The binder covers a patch of ABC transporter arginine-binding protein 2, from Pseudomonadota, where a helix runs through a short loop into a strand. It is a 74-residue minibinder, and its fourth strand lies alongside that target strand. All structures and outcomes here come from computation, and none from experiment.

Target sequence: MKKILLAAVLTGFALSSAYADTVRMGTEGAYMPYNGIDDNGQFIGFEIDLGNELCKRASLDCTWVKNDWDSIIPNLKAGNYDTIIAGMSITEERMKEIDFTTNYTQPDPSKYVALPGASVDFNSGVIAAQTGTIQASFVVESGATLVEFATPDETIAAVRNGEADAVIADKAFLDPIVKESGGELSFVGDSVLIGGGIGMGIRKSDSDLKDKFNAAINSMKADGTLNNLIKQWEIGELF

Starting binder: MKFYFGYEVVAEYRFPRPNGFVDVTVASVPNTEDGPRFAVKVVRERRVNGEVERRIVTKIMTRAELEAVLASLQ

Structure prediction before any mutation:
Amino acid sequence: MKKILLAAVLTGFALSSAYADTVRMGTEGAYMPYNGIDDNGQFIGFEIDLGNELCKRASLDCTWVKNDWDSIIPNLKAGNYDTIIAGMSITEERMKEIDFTTNYTQPDPSKYVALPGASVDFNSGVIAAQTGTIQASFVVESGATLVEFATPDETIAAVRNGEADAVIADKAFLDPIVKESGGELSFVGDSVLIGGGIGMGIRKSDSDLKDKFNAAINSMKADGTLNNLIKQWEIGELF
Amino acid sequence: MKFYFGYEVVAEYRFPRPNGFVDVTVASVPNTEDGPRFAVKVVRERRVNGEVERRIVTKIMTRAELEAVLASLQ
Repeated sequence: MKKILLAAVLTGFALSSAYADTVRMGTEGAYMPYNGIDDNGQFIGFEIDLGNELCKRASLDCTWVKNDWDSIIPNLKAGNYDTIIAGMSITEERMKEIDFTTNYTQPDPSKYVALPGASVDFNSGVIAAQTGTIQASFVVESGATLVEFATPDETIAAVRNGEADAVIADKAFLDPIVKESGGELSFVGDSVLIGGGIGMGIRKSDSDLKDKFNAAINSMKADGTLNNLIKQWEIGELF
Repeated sequence: MKFYFGYEVVAEYRFPRPNGFVDVTVASVPNTEDGPRFAVKVVRERRVNGEVERRIVTKIMTRAELEAVLASLQ
């Protein structure tokens, strides 16, 4: 009888350990203000602040994983992490491979940046964009020559070094670069609305995780916390 | 079947280089009034000072444009 009571206490203690598995948040870490890595190797940006708040509201224990953009969808599908939170626009093409939460940004304008005074032909010139982005697809479809780069910073460097006539990317990424360029870079041409908003990528098999993050996103929309983060990081239009 | 920007790939070539390669991918694009079109993707990858350097260039070209380019090569 005393041994059974001791086993019940130990079993009860083991059963009180109800931690869910850690949720691994995949991001690029190279696309400020959306996501980045600071000089101390810590993740920073709008999507890090957003993701930490989402995990708090969903009662999830979350960690962060850096992954290069060009493998970010395949490595989600392979199970290297559990979400993509990386400035990824929701598209029908991507939804063939993965699922998405509800959007946490309004549709993002894209813009072109070039050297000041450059004459850019947006339908036949040479335009830099990051590989596997909606902007890269847009450039090809416009008839321009696309030059693709693996990282966002390489696309900017291509304009500075004359490999491309202009770069196209999300306005919020380009804004601080142009402002901090000291007049070395300038916006050119018109804004282009390509994507339908940014969402968190999730494996199609993980619908419960998607539901938890959707509930958390919707709660942040309802209480204004999402709009506060959008304002703080100067991402774009409010909800 | 392989696709690039939703266009069906109709040819792929790899040209070896001493420290890398050049890949050419051609995808068929729906015709316009200007006739048959192709998305021509060129990837150059090479190792320079221990780092991989990659360049990827894509242009949609008509058959007539491709023929003019070939005619200029002597």

At the start, binder Ile56 and Thr58 pair through backbone hydrogen bonds with target Glu148 and Leu146, while binder Phe5 and Ile60 meet the target helix around Val140. Binder Tyr4 hydrogen-bonds to target Glu148, binder Lys59 does so to the backbone of target Gly143, and binder Arg55 forms a salt bridge with target Glu163. Each step modifies the best binder so far, called the parent.

## Step 1: F5S, E53R, V57I

Binder Phe5 rests against target Ala136, Ser137, Val140 and Leu146. Binder Val57 only grazes the target strand, and Glu53 has no steady partner. Predicted affinity after these substitutions is greatly reduced, and the parent stays.

The variant cannot be placed reliably on the target. Losing the hydrophobic ring to a small polar serine is a plausible cause, though it is not tested alone.

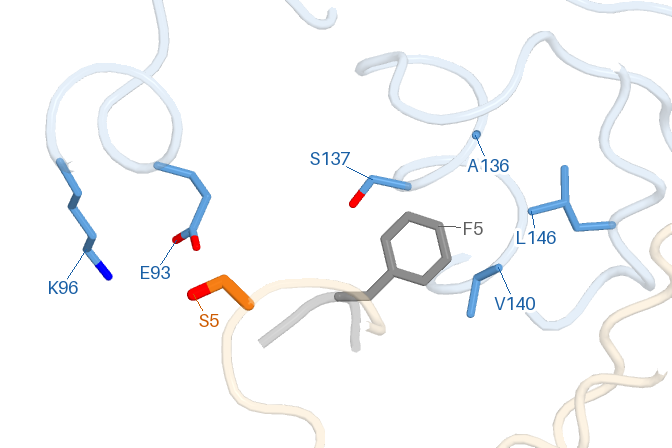
F5S laid onto the parent's pose, with the old side chain gray, the new one orange, and target residues including Ala136, Ser137, Val140 and Leu146 blue. These views use one predicted model apiece and draw its polar contacts as dashes; the text counts only contacts that most of the models share.

## Step 2: F5M, R37K, I56T

Binder Phe5 changes again, along with Arg37, which makes no lasting contact, and Ile56, which lies against target Glu148. This variant will presumably bind much more weakly than the parent, and it is dropped.

Again no trustworthy pose emerges. Flexible methionine may fit the helix poorly, or threonine may be too polar at position 56.

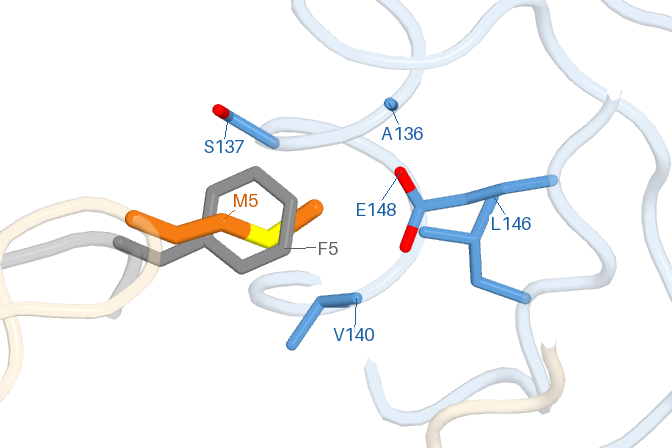
F5M beside target Ala136, Ser137, Val140, Leu146 and Glu148.

## Step 3: F5L, T58A, E67D

Binder Phe5 and Thr58 both touch target Val140 and Leu146, while Glu67, in the binder's helix, has no regular contact. Together these substitutions strengthen the predicted interaction, and all three carry forward.

Binder Leu5 keeps the helix contacts but leaves target Leu146. Binder Ala58 does the converse, releasing target Val140 while staying paired with Leu146. Binder Tyr7 gains a hydrogen bond to target Glu141, although binder Arg55 and Lys59 lose their packing against target Phe149 and Thr145. Smaller side chains may let the two surfaces settle together more comfortably.

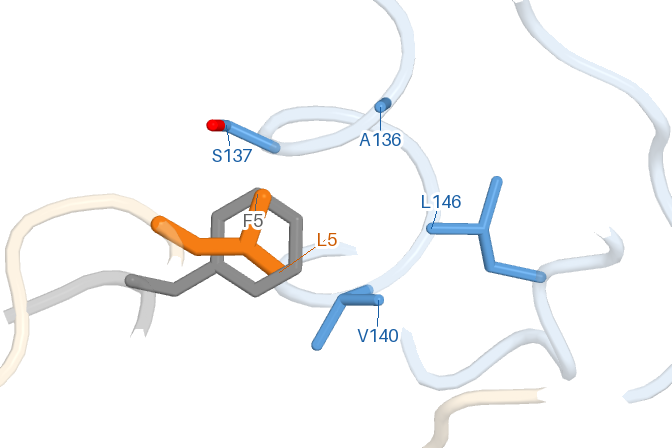
F5L with target Ala136, Ser137, Val140 and Leu146.

## Step 4: E53R, I56V, S72E

Of binder Glu53, Ile56 and Ser72, only Ile56 engages the target, at Glu148. With these substitutions, computed affinity stays about where it was, so the parent is kept.

Binder Val56 preserves both backbone pairing and packing, and Arg53 and Glu72 find no partner. The salt bridge from binder Arg55 to target Glu163 disappears. The changes may be individually neutral, or they may cancel.

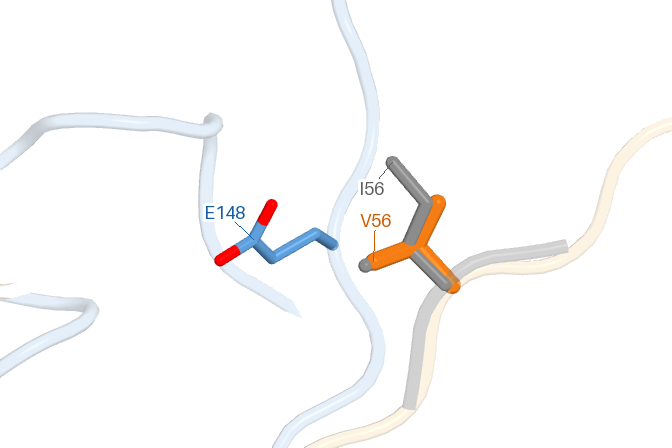
I56V next to target Glu148.

## Step 5: E45Q, E53R

Binder Glu45 and Glu53, on the third and fourth strands, have no stable contact with the target. Predicted binding strength for this variant is far higher than for the parent, and it becomes the new parent.

Neither new residue gains a contact, so the contacts do not explain the improvement. A less negative binder might suit this patch with its several glutamates. E53R appeared in step 4 without a gain, but there S72E added a negative charge back.

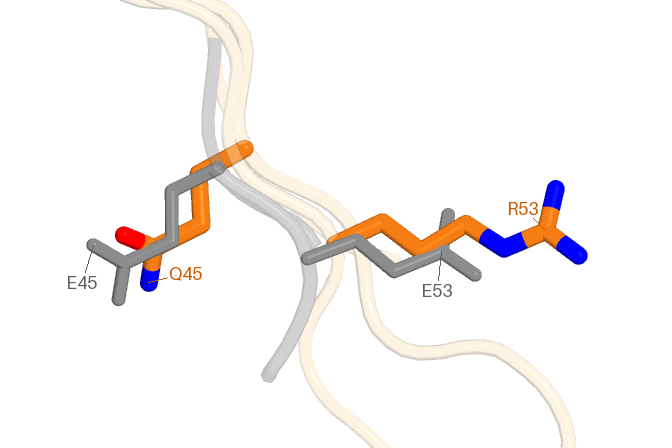
E45Q and E53R, with no target residue near enough to draw.

## Step 6: I56V, V57T, V69I

Binder Ile56 pairs with target Glu148, and binder Val57 brushes target Thr145, Leu146 and Val147. Val69, in the binder's helix, has no steady partner. Set against the parent, the variant is predicted to bind tighter, and all three substitutions are kept.

Binder Thr57 now sits against target Val147, while binder Val56 retains the old contacts and Ile69 makes none. The firmer packing at position 57 is the visible candidate, but no variant isolates it.

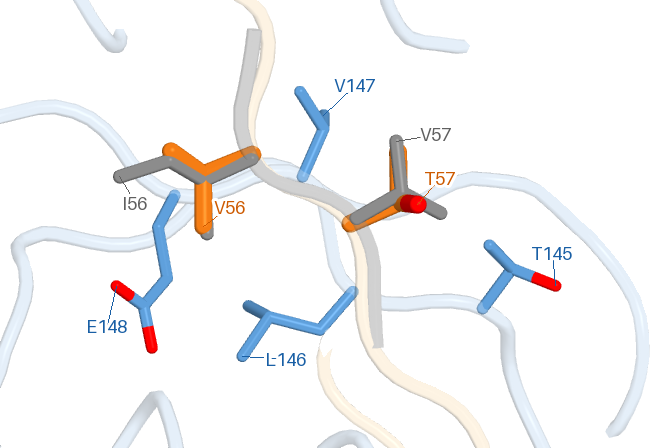
I56V and V57T along target Thr145, Leu146, Val147 and Glu148.

## Step 7: L5A, A58I, I60E

Binder Leu5 and Ile60 both contact target Val140, and binder Ala58 pairs with target Leu146. Modelled affinity after these substitutions is sharply reduced, and the parent stands.

There is no dependable pose to inspect. Each change could hurt: alanine removes hydrophobic surface, isoleucine may crowd the paired strands, and glutamate brings charge to a nonpolar contact.

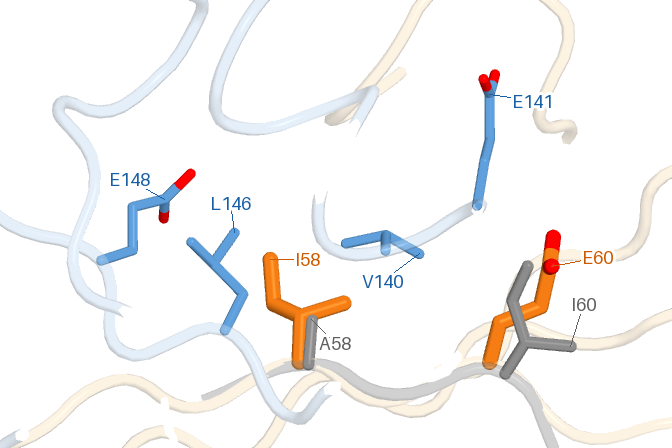
A58I and I60E with target Val140, Glu141, Leu146 and Glu148.

## Step 8: K2S, K41R, V56I

Binder Lys2 has no lasting contact, Lys41 just reaches target Glu148, and binder Val56 pairs with that same glutamate. The variant is expected to bind far more weakly than the parent and is set aside.

Binder Arg41 forms a salt bridge with target Glu148, binder Ile56 keeps the pairing, and Ser2 remains free. These contacts do not account for the loss, and they show that an added salt bridge is no guarantee of a better design.

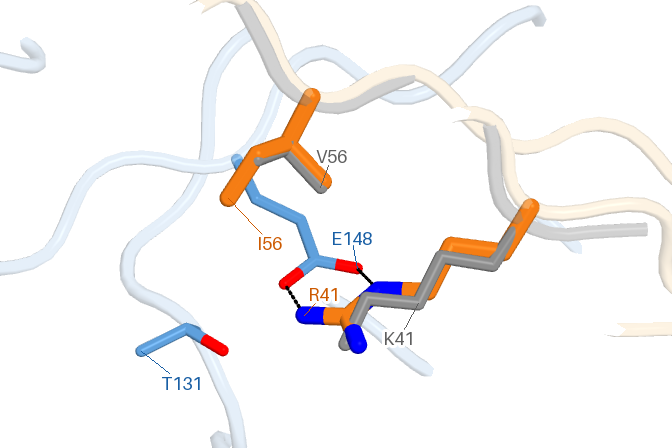
V56I and K41R near target Thr131 and Glu148.

## Step 9: L5V, V56M, I60Q

Binder Leu5 and Ile60 cover the target helix, and binder Val56 lies on target Glu148. This combination greatly weakens the predicted interaction and is not kept.

Binder Val5 touches target Glu93 instead, and binder Tyr4 moves onto target Ser137 and Val140. Binder Tyr7 loses its hydrogen bond, and Lys2 approaches the like charge of target Lys96. Binder Met56 stays paired, and Gln60 adds hydrogen bonds to the backbone of target Val140 and Glu141. The rearranged binder loop probably costs more than those bonds return.

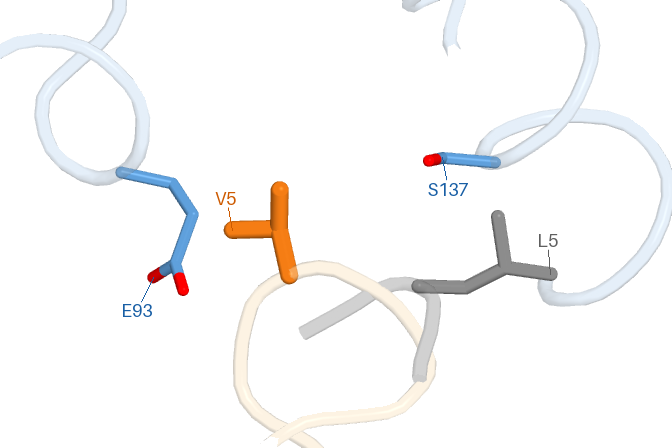
L5V with target Glu93 and Ser137, the old binder laid onto the new pose.

## Step 10: E33P, V43T, R55L

Binder Glu33 and Val43 have no steady partners, and Arg55 by now only skims target Val126, Val147 and Glu163. With these substitutions, computed affinity falls steeply, and the parent remains.

Binder Leu55 grazes only target Val147, and the other two positions still make no contact. So small a change explains little; Pro33 in a loop or Thr43 in a strand might disturb the binder's own fold.

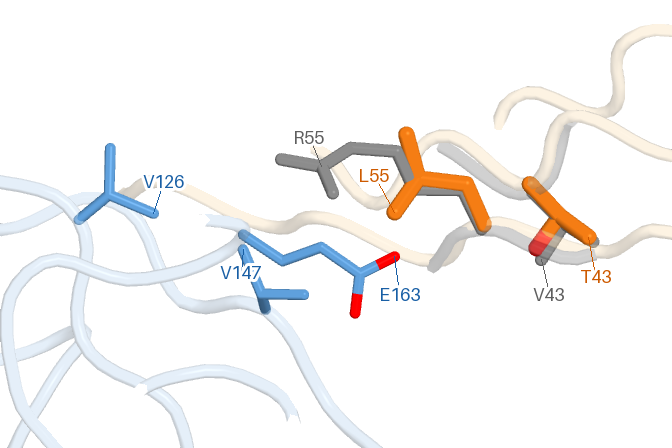
R55L and V43T with target Val126, Val147 and Glu163.

## Step 11: Y4R, L5N, A58T

Binder Tyr4 hydrogen-bonds to target Glu148, binder Leu5 rests on the target helix, and binder Ala58 pairs with target Leu146. Modelled binding strength is far lower than for the parent, which is retained.

The pose shifts. Binder Arg4 bonds to target Ser137, binder Asn5 goes to target Glu93, and binder Tyr7 loses its bond. Binder Thr58 stays paired, touches target Val140 and hydrogen-bonds to Glu148. Losing the loop's hydrophobic anchor is a likely contributor.

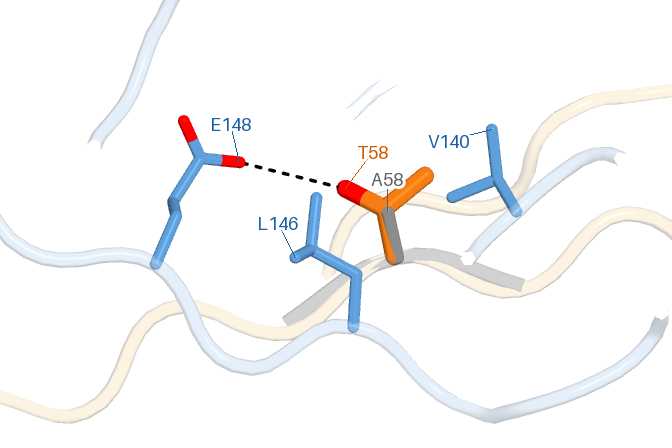
A58T beside target Val140, Leu146 and Glu148.

## Step 12: R55H, I60M

Binder Arg55 makes only glancing contacts, while Ile60 leans on target Val140. Compared with the parent, this variant is predicted to bind more weakly, and it is discarded.

Binder His55 remains marginal, and Met60 reaches both target Val140 and Glu141. Flexible methionine may fit less snugly than isoleucine despite its wider reach, though histidine could share the blame.

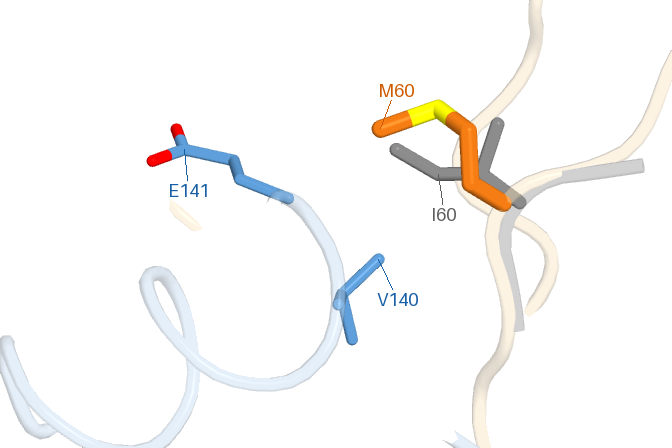
I60M against target Val140 and Glu141.

## Step 13: V56I, T57V, A58T

These substitutions restore the starting residues where binder Val56, Thr57 and Ala58 meet target Glu148, Val147 and Leu146. Predicted affinity afterwards is much reduced, so the parent is unchanged.

Backbone pairing survives, but binder Val57 loosens from target Val147, binder Thr58 again touches target Val140, and binder Tyr7 loses target Glu141. That bond is also missing with Thr58 at the start and in step 11, suggesting that bulk here interferes with the loop's seating.

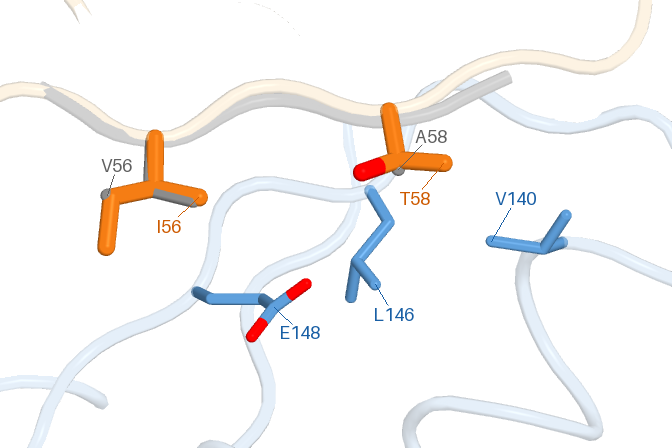
A58T and V56I with target Val140, Leu146 and Glu148.

## Step 14: R55M, V56L, A58G

Binder Arg55 lies at the rim of the interface, while Val56 and Ala58 pair with target Glu148 and Leu146. The variant is expected to show far weaker binding than the parent and goes no further.

Binder Met55 makes only faint contact, and Leu56 keeps the old ones. Binder Gly58 retains its backbone bond but loses its packing against target Leu146, and binder Leu5 slips off target Ser137. Glycine may leave a gap and make the strand too flexible.

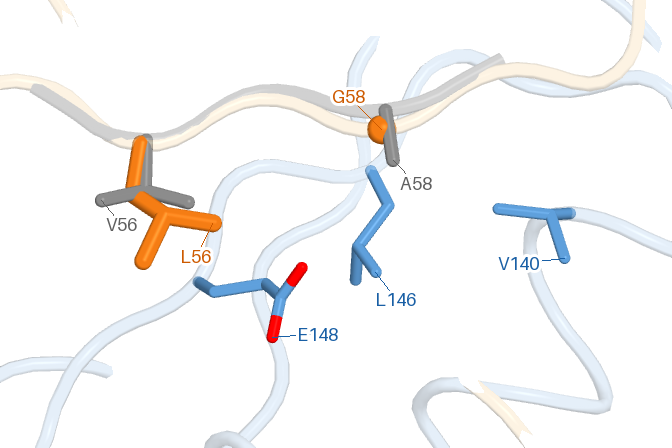
A58G and V56L near target Val140, Leu146 and Glu148.

## Step 15: R55L, L73A

Binder Arg55 lightly touches target Val126, Val147 and Glu163, and binder Leu73 has no regular contact. These substitutions leave the predicted interaction essentially alone, and the parent is kept.

Binder Leu55 again just brushes target Val147, and binder Ala73 finds no partner. Arginine therefore looks dispensable here, which points toward E33P or V43T as the trouble in step 10.

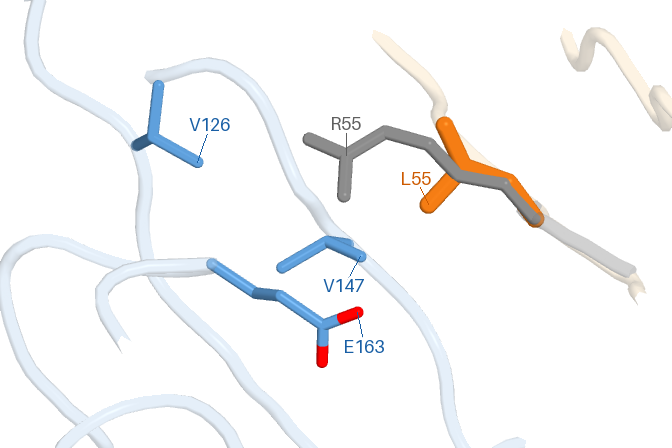
R55L beside target Val126, Val147 and Glu163.

## What this target wants

The best design is the one from step 6, carrying F5L, E45Q, E53R, I56V, V57T, T58A, E67D and V69I. It has a confidently modelled interface and is predicted to bind far better than the start.

Final binder: MKFYLGYEVVAEYRFPRPNGFVDVTVASVPNTEDGPRFAVKVVRQRRVNGEVRRRVTAKIMTRAELDAILASLQ

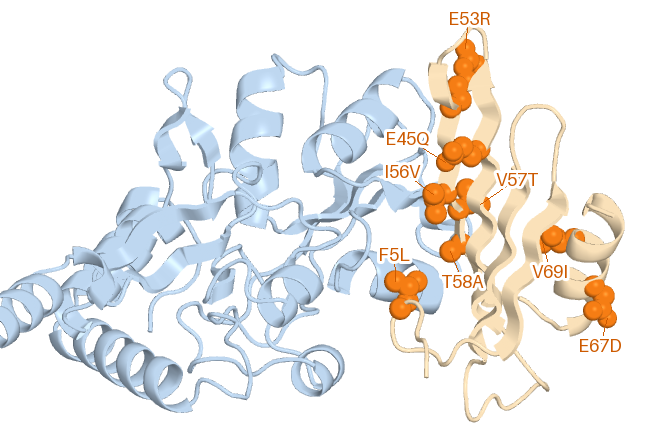
The final complex, with the target pale blue, the binder pale orange, and side chains that differ from the start as orange spheres.

The predictions favor a binder strand that pairs with target Leu146 and Glu148 and carries compact side chains: valine at 56, threonine at 57 against target Val147, and alanine at 58. They favor branched hydrophobic residues, binder Leu5 and Ile60, around target Val140. Hydrogen bonds border this core, from binder Tyr4, Tyr7 and Lys59 to target Glu148, Glu141 and the Gly143 backbone, respectively. Replacing the glutamates at binder positions 45 and 53 is also favored, as a pair.

Because the substitutions come in groups, what to avoid is inferred: small or polar residues at binder position 5, polar or charged ones at 60, and either glycine or added bulk at 58. In these predictions, extra polar contacts do not make up for unseating the binder's loop from the target helix.